A minibinder for a phosphopantetheine attachment site from Actinoplanes

The target was an Actinoplanes phosphopantetheine attachment site, possibly one domain of a larger protein: MSELAEETVRAAWCEVLGVGEAAEDQNFFDLGGDSLMAIIFMERIESGLGIDFPMQALLMDGEYRAVLAECVALRAQTQG

The starting design was a minibinder of 70 residues: MEELIREVRELIDEIERLMREKGLYDEELKNILNMMYNERERYYEEGIDVERFMRKFKRMLRKMKRELEN

In silico complex, binder last:
């Protein structure tokens, strides 16, 4: 599992939402995330990991674990 | 830009119709899609590249529509 991807996603999640931790089952929108914050978050993880993050992964399942899993999978594909 | 915005609105409407026809319950998804569309002027005011965003949004919506049509 990519430690760089985990740190990038955690940092972006916490910074954008203004929270101190990223718990596995927390939902982006339940924590007060809105559409602008979602766009900013996605731009940060795309830039930090060099991936094309599908908006669906955040918008349809906004849980931290699902977002992280997608980023890890995409990062492995681009490095592969 | 006006054409891209119109295409996105139409896709959201069609997805909602398909969900209802297929008996697929997902009010939260519908509400999120409308939120992303309705707040697009706010994105412009905040300096977001709205054209880039709307193109990504359209791509996602087309995928969702295809999945619902199967």
């Amino acid at each position: 599992m990519s430690e760089l991807a985990e740190e990038t996603v955690r940092a972006a999640w916490c910074e954008v939402l203004g929270v101190g931790e990223a718990a596995e089952d927390q939902n982006f929108f339940d924590l007060g995330g809105d559409s602008l914050m979602a766009i900013i978050f996605m731009e940060r993880i795309e830039s930090g990991l060099g991936i094309d993050f599908p908006m669906q992964a955040l918008l349809m399942d906004g849980e931290y674990r699902a977002v992280l899993a997608e980023c890890v999978a995409l990062r492995a594909q681009t490095q592969g | 830009m006006e054409e891209l915005i119109r295409e996105v609105r139409e896709l959201i409407d069609e997805i909602e119709r398909l969900m209802r026809e297929k008996g697929l319950y997902d009010e939260e998804l519908k509400n999120i899609l409308n939120m992303m569309y309705n707040e697009r002027e706010r994105y412009y005011e905040e300096g977001i590249d709205v054209e880039r965003f709307m193109r990504k949004f359209k791509r996602m919506l087309r995928k969702m529509k295809r999945e619902l049509e199967n």

The site on the target was mostly helical. Phe29, Leu36, Ile39, Ile40, Met42, Met55, Leu59 and Met60 provided nonpolar surface, Ser35 and Gln56 added polar groups, and Glu43, Glu46 and the loop residue Asp52 supplied negative charge. The binder faced it with its second and third helices and the loop between them. All structures and binding changes described here were computed predictions, not laboratory measurements. Each trial was built on and compared with the best design so far, called the reference.

The first trial changed binder Glu39 to Asp and Phe53 to Met. The glutamate had hydrogen-bonded to target Ser35, and the phenylalanine had rested against target Ile39 and Met55. The variant scored level with the reference and was not kept. Both replacements retained those partners, which probably explained the tolerance.

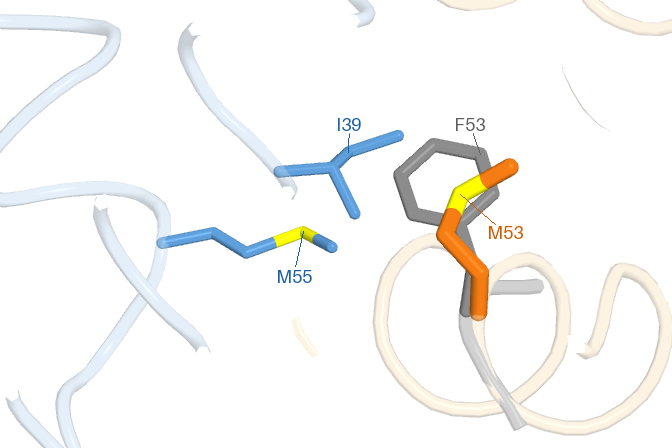
Binder Phe53 to Met beside target Ile39 and Met55, with the old side chain in gray, the new one in orange and target residues in blue. Throughout, dashed lines are the polar contacts of just the one model drawn; the description keeps to bonds found in a majority of the models.

The second trial combined Glu39 to Pro, at the binder's link to target Ser35, with Lys56 to Leu. The lysine, in the third helix, had formed salt bridges with target Glu46 and Asp52, hydrogen-bonded to the backbone of target Phe53 and touched target Met55. The pair was predicted to weaken binding, and no reliable docking emerged. Proline may have disturbed the second helix, and leucine could not reproduce the lysine's polar bonds.

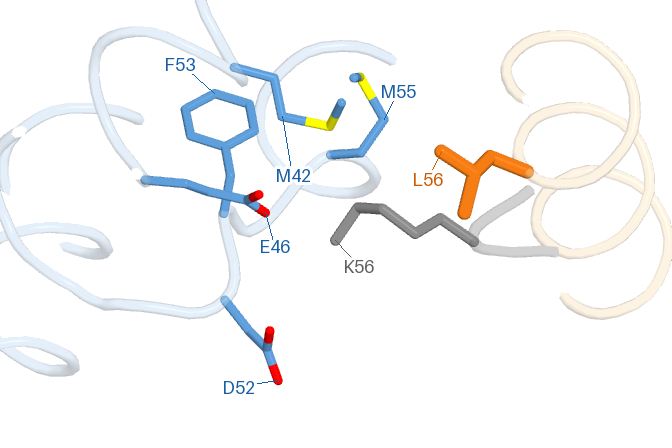
Binder Lys56 to Leu near target Glu46, Asp52, Phe53 and Met55.

Binder Lys56 to Gly came next, together with Phe57 to Asp, both old side chains having lain against target Met55. The result was a predicted loss, with the binder's placement uncertain. Removing the lysine's salt bridges and bringing a carboxylate to a nonpolar patch were both plausible causes.

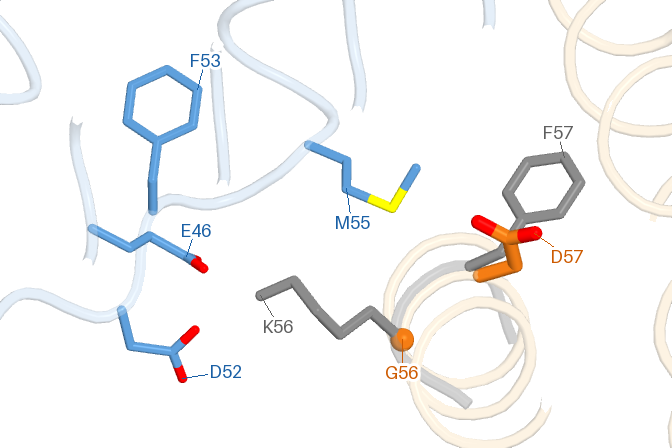
Binder Lys56 to Gly and Phe57 to Asp, overlaid on the reference pose near target Glu46, Asp52, Phe53 and Met55.

The fourth trial changed binder Tyr43 to Leu, Glu46 to Gln and Phe53 to Met. On the target, the tyrosine had hydrogen-bonded to Ser35 and touched Leu36 and Ile39, the glutamate had touched Leu36, and the phenylalanine had met Ile39 and Met55. This variant scored above the starting design and became the reference. Leu43 kept target Leu36, Gln46 met target Ile40, and Met53 reached target Met42, Glu43 and Met55, although binder Arg42 lost its salt bridge to target Asp34. The nonpolar surfaces may have fitted better after this rearrangement, but no single mutation could be credited.

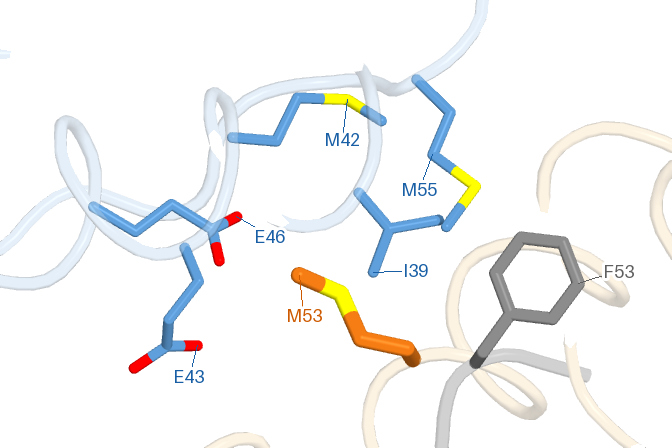
Binder Phe53 to Met among target Ile39, Met42, Glu43 and Met55.

In the fifth trial, Leu43 to Arg replaced a binder contact with target Leu36, and Arg52 to Phe replaced a side chain salt-bridged to target Glu43 and Glu46. Binding was predicted to diminish sharply. The complex was poorly defined, but the chemistry suggested a double mismatch, with a charge facing nonpolar surface and a nonpolar ring facing acids.

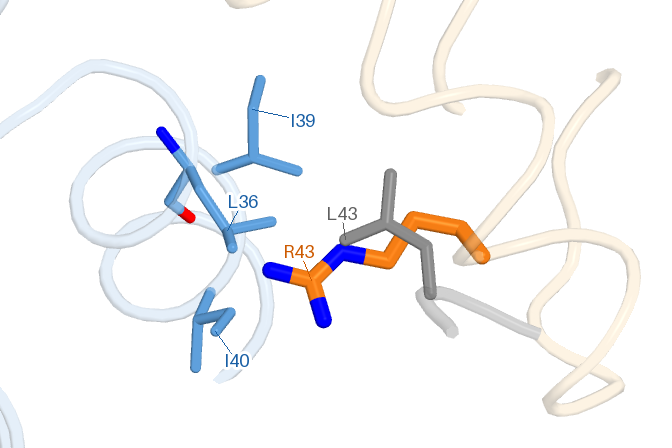
Binder Leu43 to Arg, overlaid on the reference pose beside target Leu36, Ile39 and Ile40.

The sixth trial made the binder mutations Ile32 to Gly, Gln46 to Arg and Arg52 to Leu. Their target partners had been, respectively, Leu59, Ile40 and the acidic pair Glu43 and Glu46. The variant scored far below the reference and had no dependable pose. Loss of the Arg52 salt bridges was again a suspect, though glycine also removed a nonpolar contact and may have loosened the helix.

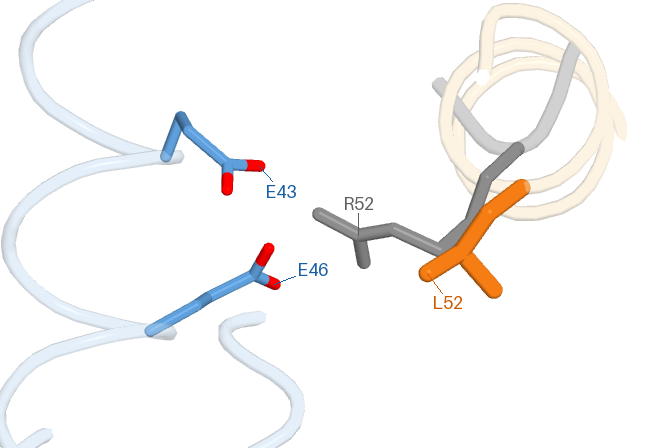
Binder Arg52 to Leu, overlaid on the reference pose opposite target Glu43 and Glu46.

The seventh trial changed only Met36 to Trp, in the binder's second helix, where methionine had touched target Ile39. The mutation was predicted to strengthen binding and was carried forward. Tryptophan spread across target Ser35, Ile39, Met42 and Met55 and hydrogen-bonded to the backbone of Ser35, while binder Phe57 gained contact with target Leu59. The indole probably suited this spot because it combined a broad nonpolar face with a hydrogen-bond donor that methionine lacked.

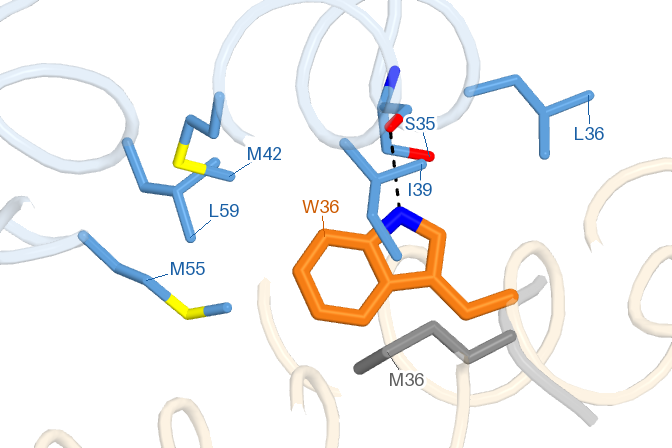
Binder Met36 to Trp among target Ser35, Ile39, Met42 and Met55.

Next, binder Arg52 to Glu reversed the charge that had paired with target Glu43 and Glu46. A large predicted loss followed, and the binder could not be placed reliably. Because this mutation stood alone, it tied the loss to position 52, most likely through the exchange of attraction for repulsion.

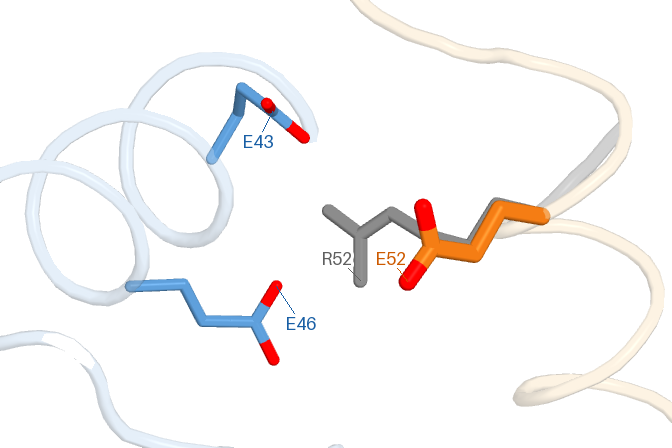
Binder Arg52 to Glu, overlaid on the reference pose opposite target Glu43 and Glu46.

The ninth trial paired binder Glu39 to Tyr with Met53 to Asn. The glutamate had by then come to lie against target Leu36, and the methionine against target Ile39, Met42 and Met55. The variant scored far below the reference, leaving its contacts uncertain. A short polar amide was probably a poor match for that nonpolar cluster, although the bulky tyrosine may have contributed.

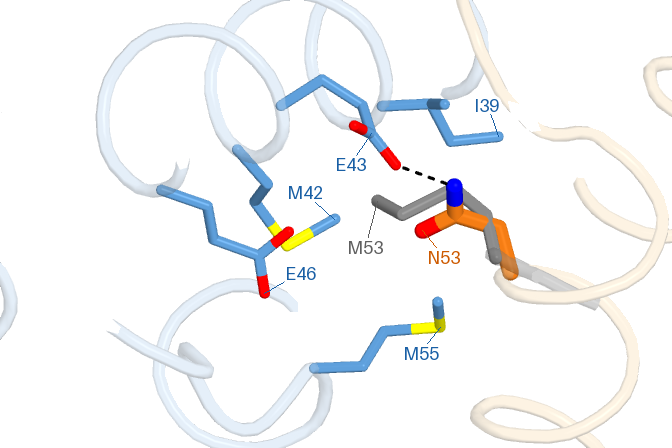
Binder Met53 to Asn near target Ile39, Met42 and Met55.

Binder Gln46 to His altered a residue at the end of the second helix that had only grazed target Ile40. It was predicted to weaken binding greatly. Histidine sat more fully against Ile40, but binder Trp36 lost its hydrogen bond to the backbone of target Ser35, and binder Ile32 also left that serine. The ring may have shifted the binder, though the contacts did not fully explain so large an effect.

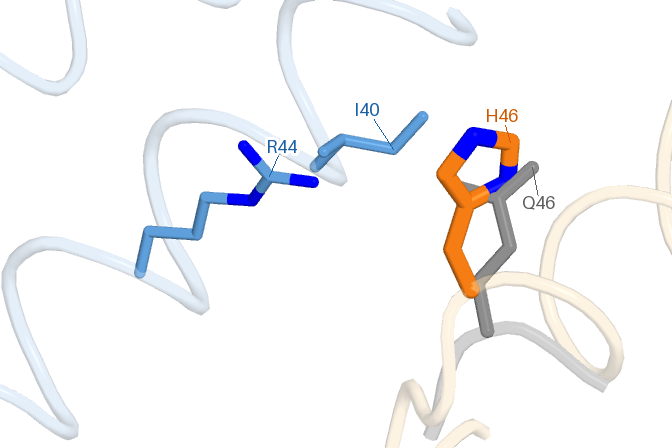
Binder Gln46 to His beside target Ile40 and Arg44.

The eleventh trial changed binder Trp36 to Met, Arg52 to Glu and Lys56 to Leu. The tryptophan had covered target Ser35, Ile39, Met42 and Met55, and the basic residues had between them engaged target Glu43, Glu46 and Asp52. The predicted loss was large, and no clear binding mode remained. This agreed with earlier trials, since the variant gave up both the indole and salt bridges to the acidic patch.

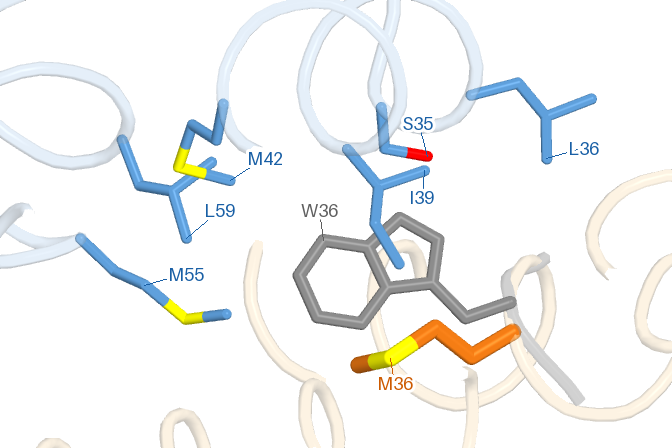
Binder Trp36 to Met, overlaid on the reference pose among target Ser35, Ile39, Met42 and Met55.

Glu28 to Arg and Arg42 to Tyr, in the twelfth trial, changed residues of the binder's second helix that had no consistent target partner. Together they were predicted to boost binding, and the variant became the reference. Arg28 brushed target Leu59 and Met60, Tyr42 lightly met target Ile40, and binder Trp36 extended its reach to target Leu59. Such light contacts explained little, although removing a negative charge may have helped against an acidic target.

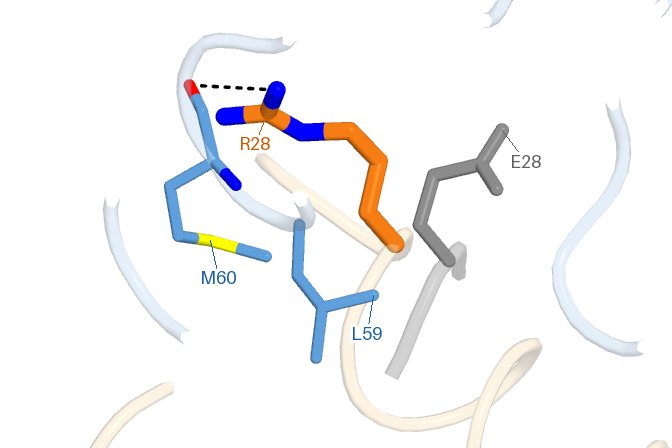
Binder Glu28 to Arg near target Leu59 and Met60.

The thirteenth trial changed binder Ile32 to Val and Leu43 to Ala. Isoleucine had touched target Ser35 and Leu59, and leucine target Leu36 and Ile39. The variant scored far below the reference, without a trustworthy pose. Shortening both side chains probably left too little nonpolar contact along the second helix.

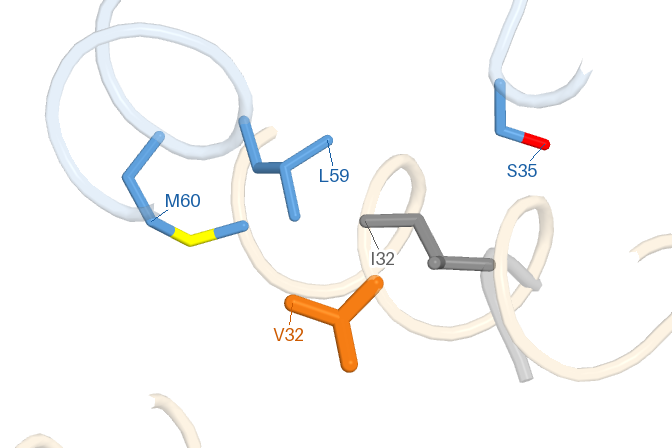
Binder Ile32 to Val, overlaid on the reference pose near target Ser35, Leu59 and Met60.

Binder Leu43 to Ala was then combined with Met53 to Phe, at positions that together had covered target Leu36, Ile39, Met42 and Met55. Binding was predicted to diminish greatly, and the docking was unresolved. Phenylalanine had been tolerated in the starting design, so suspicion fell on the alanine shared with the previous trial, though the ring may no longer have fitted the rearranged interface.

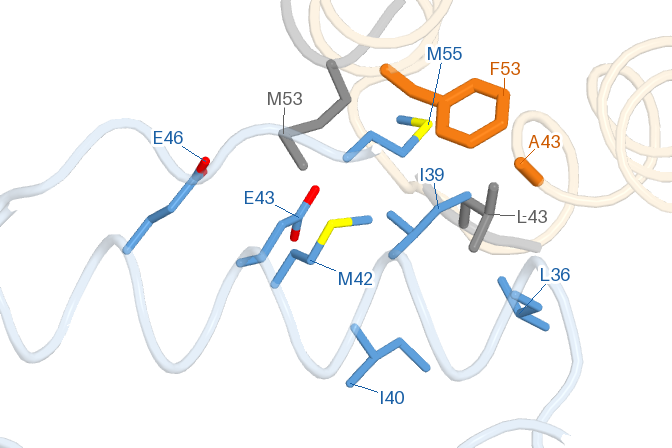
Binder Met53 to Phe and Leu43 to Ala near target Leu36, Ile39, Met42 and Met55.

The fifteenth trial changed binder Arg28 to Asp, Leu29 to Met and Glu39 to Lys. On the target, the arginine had skimmed Leu59 and Met60, the leucine had touched Met60, and the glutamate Leu36. The outcome was a large predicted loss. Met29 and Lys39 kept the old partners, but Asp28 found none, and binder Trp36 lost its hydrogen bond to the target backbone. That lost bond and the return of an acid at position 28 were possible causes, which this trial could not separate.

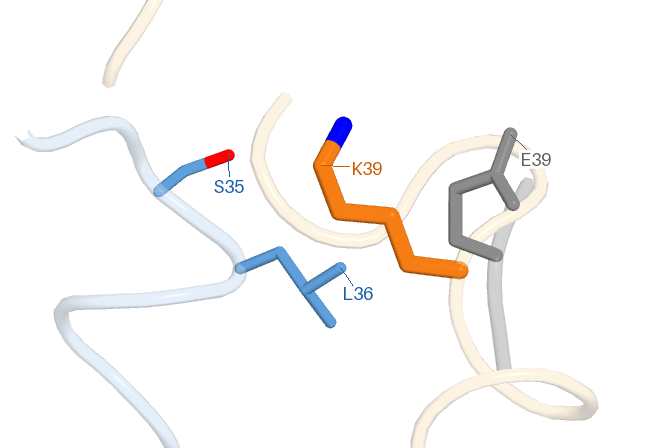
Binder Glu39 to Lys beside target Ser35 and Leu36.

Binder Arg28 to Phe, on its own, altered the same glancing contact with target Leu59 and Met60. It scored below the reference. The ring settled against target Phe29, Leu59 and Met60, while binder Trp36 lost touch with Leu59. The added packing apparently did not repay the loss of that contact or of the positive charge.

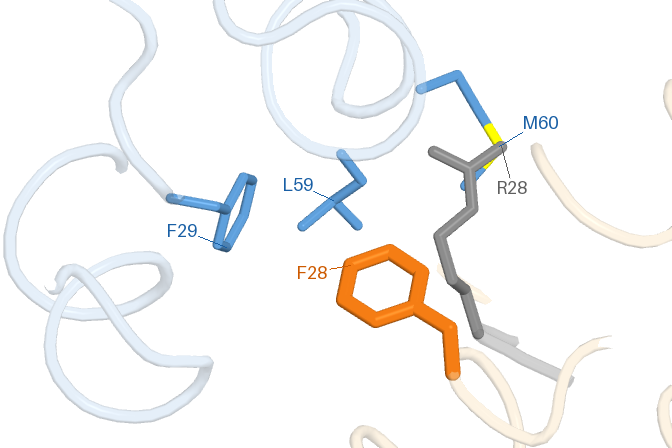
Binder Arg28 to Phe near target Phe29, Leu59 and Met60.

The seventeenth trial changed binder Met35 to Tyr and Trp36 to Val. Methionine had touched target Leu36, while tryptophan had bonded to the backbone of target Ser35 and spanned target Ile39, Met42, Met55 and Leu59. The pair was predicted to weaken binding severely. Tyr35 lay against target Ser35 and Leu36, but Val36 scarcely reached target Ile39, and binder Leu43 and Met53 also lost contacts. Valine was probably too small to stand in for the indole.

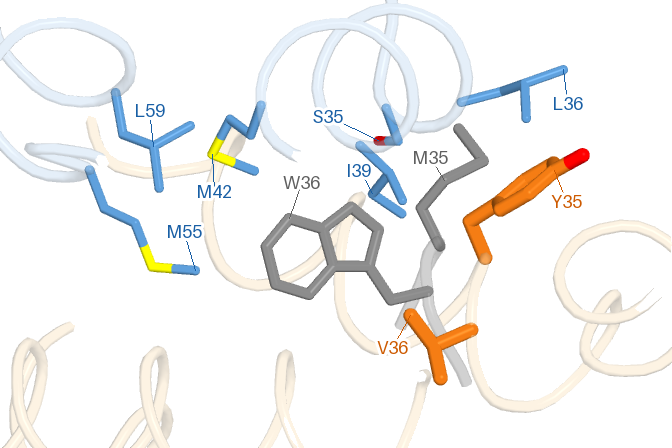
Binder Trp36 to Val and Met35 to Tyr among target Ser35, Leu36, Ile39, Met42, Met55 and Leu59.

Binder Met35 to Glu was then made alone, at the contact with target Leu36. Predicted binding was essentially unchanged, and the reference stayed. Glutamate still leaned on Leu36, probably through its methylene groups, and binder Arg28 gained a hydrogen bond to the backbone of target Leu59 without evident benefit.

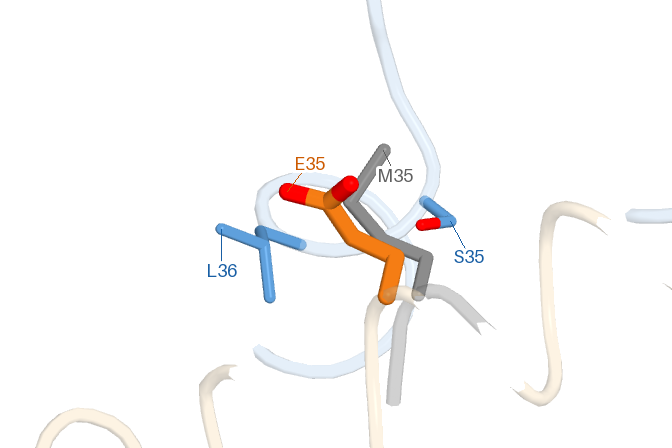
Binder Met35 to Glu beside target Ser35 and Leu36.

The nineteenth trial repeated binder Met35 to Glu, beside target Leu36, and added Ile48 to Val in the loop, where isoleucine had touched target Ile39 and Glu43. This brought a predicted gain, and both mutations were kept. Val48 held those partners and added target Ile40, and the backbone of binder Asp49 hydrogen-bonded to target Glu43. Binder Glu35 bonded to target Ser35, and Arg28 again to the backbone of target Leu59. Since Glu35 alone had been neutral, the valine appeared to make the difference, at least in its company, perhaps by letting the loop sit closer.

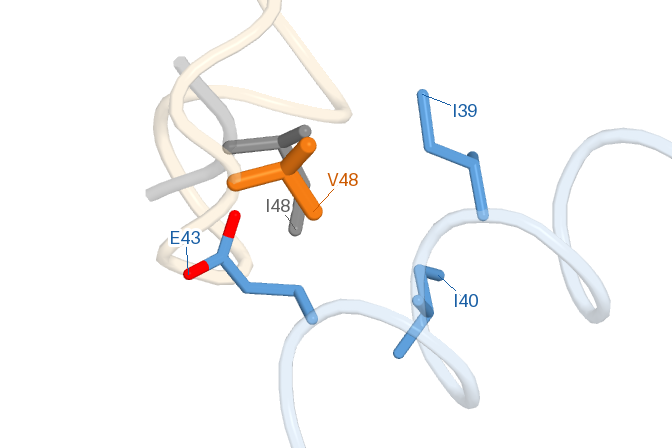
Binder Ile48 to Val beside target Ile39, Ile40 and Glu43.

This variant was the best overall and scored far above the starting design, with a confidently predicted interface. It carried Glu28 to Arg, Met35 to Glu, Met36 to Trp, Arg42 to Tyr, Tyr43 to Leu, Glu46 to Gln, Ile48 to Val and Phe53 to Met.

Its sequence was: MEELIREVRELIDEIERLMREKGLYDERLKNILNEWYNEREYLYEQGVDVERMMRKFKRMLRKMKRELEN

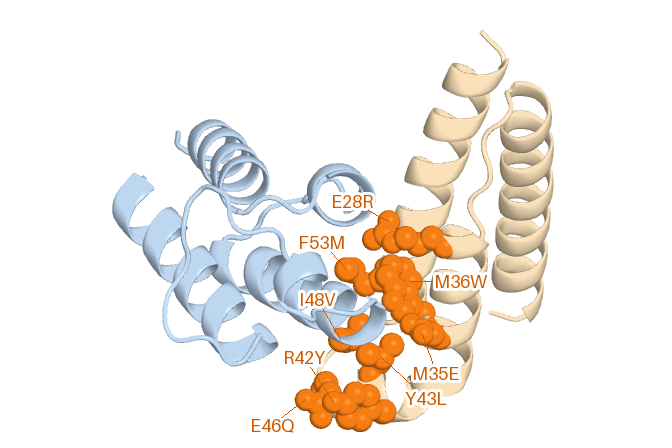
The whole final complex, with the target in pale blue, the binder in pale orange and side chains that differ from the start as orange spheres.

Against this target, the predictions favored a binder with a well-filled nonpolar center and a basic flank. At the center they favored tryptophan at binder position 36, covering target Ile39, Met42, Met55 and Leu59 while bonding to the backbone of target Ser35. Around it lay the binder's nonpolar Ile32, Leu43, Met53, Phe57 and Met60, with a compact valine at loop position 48. On the flank they favored positive charge opposite target Glu43, Glu46 and Asp52. That evidence was clearest for binder Arg52, since Lys56 was changed only in combinations and Arg59 never. At the binder's edges, arginine was preferred to phenylalanine at position 28 and glutamine to histidine at 46, while position 35 accepted methionine or glutamate.

The predictions disfavored variants that removed or reversed the basic flank, shrank the side chains at binder positions 32, 36 or 43, or put charged or polar groups at 43, 53 or 57, although most of those changes came in combinations. Extra packing at the edge was also disfavored when it came at the expense of the central tryptophan's contacts.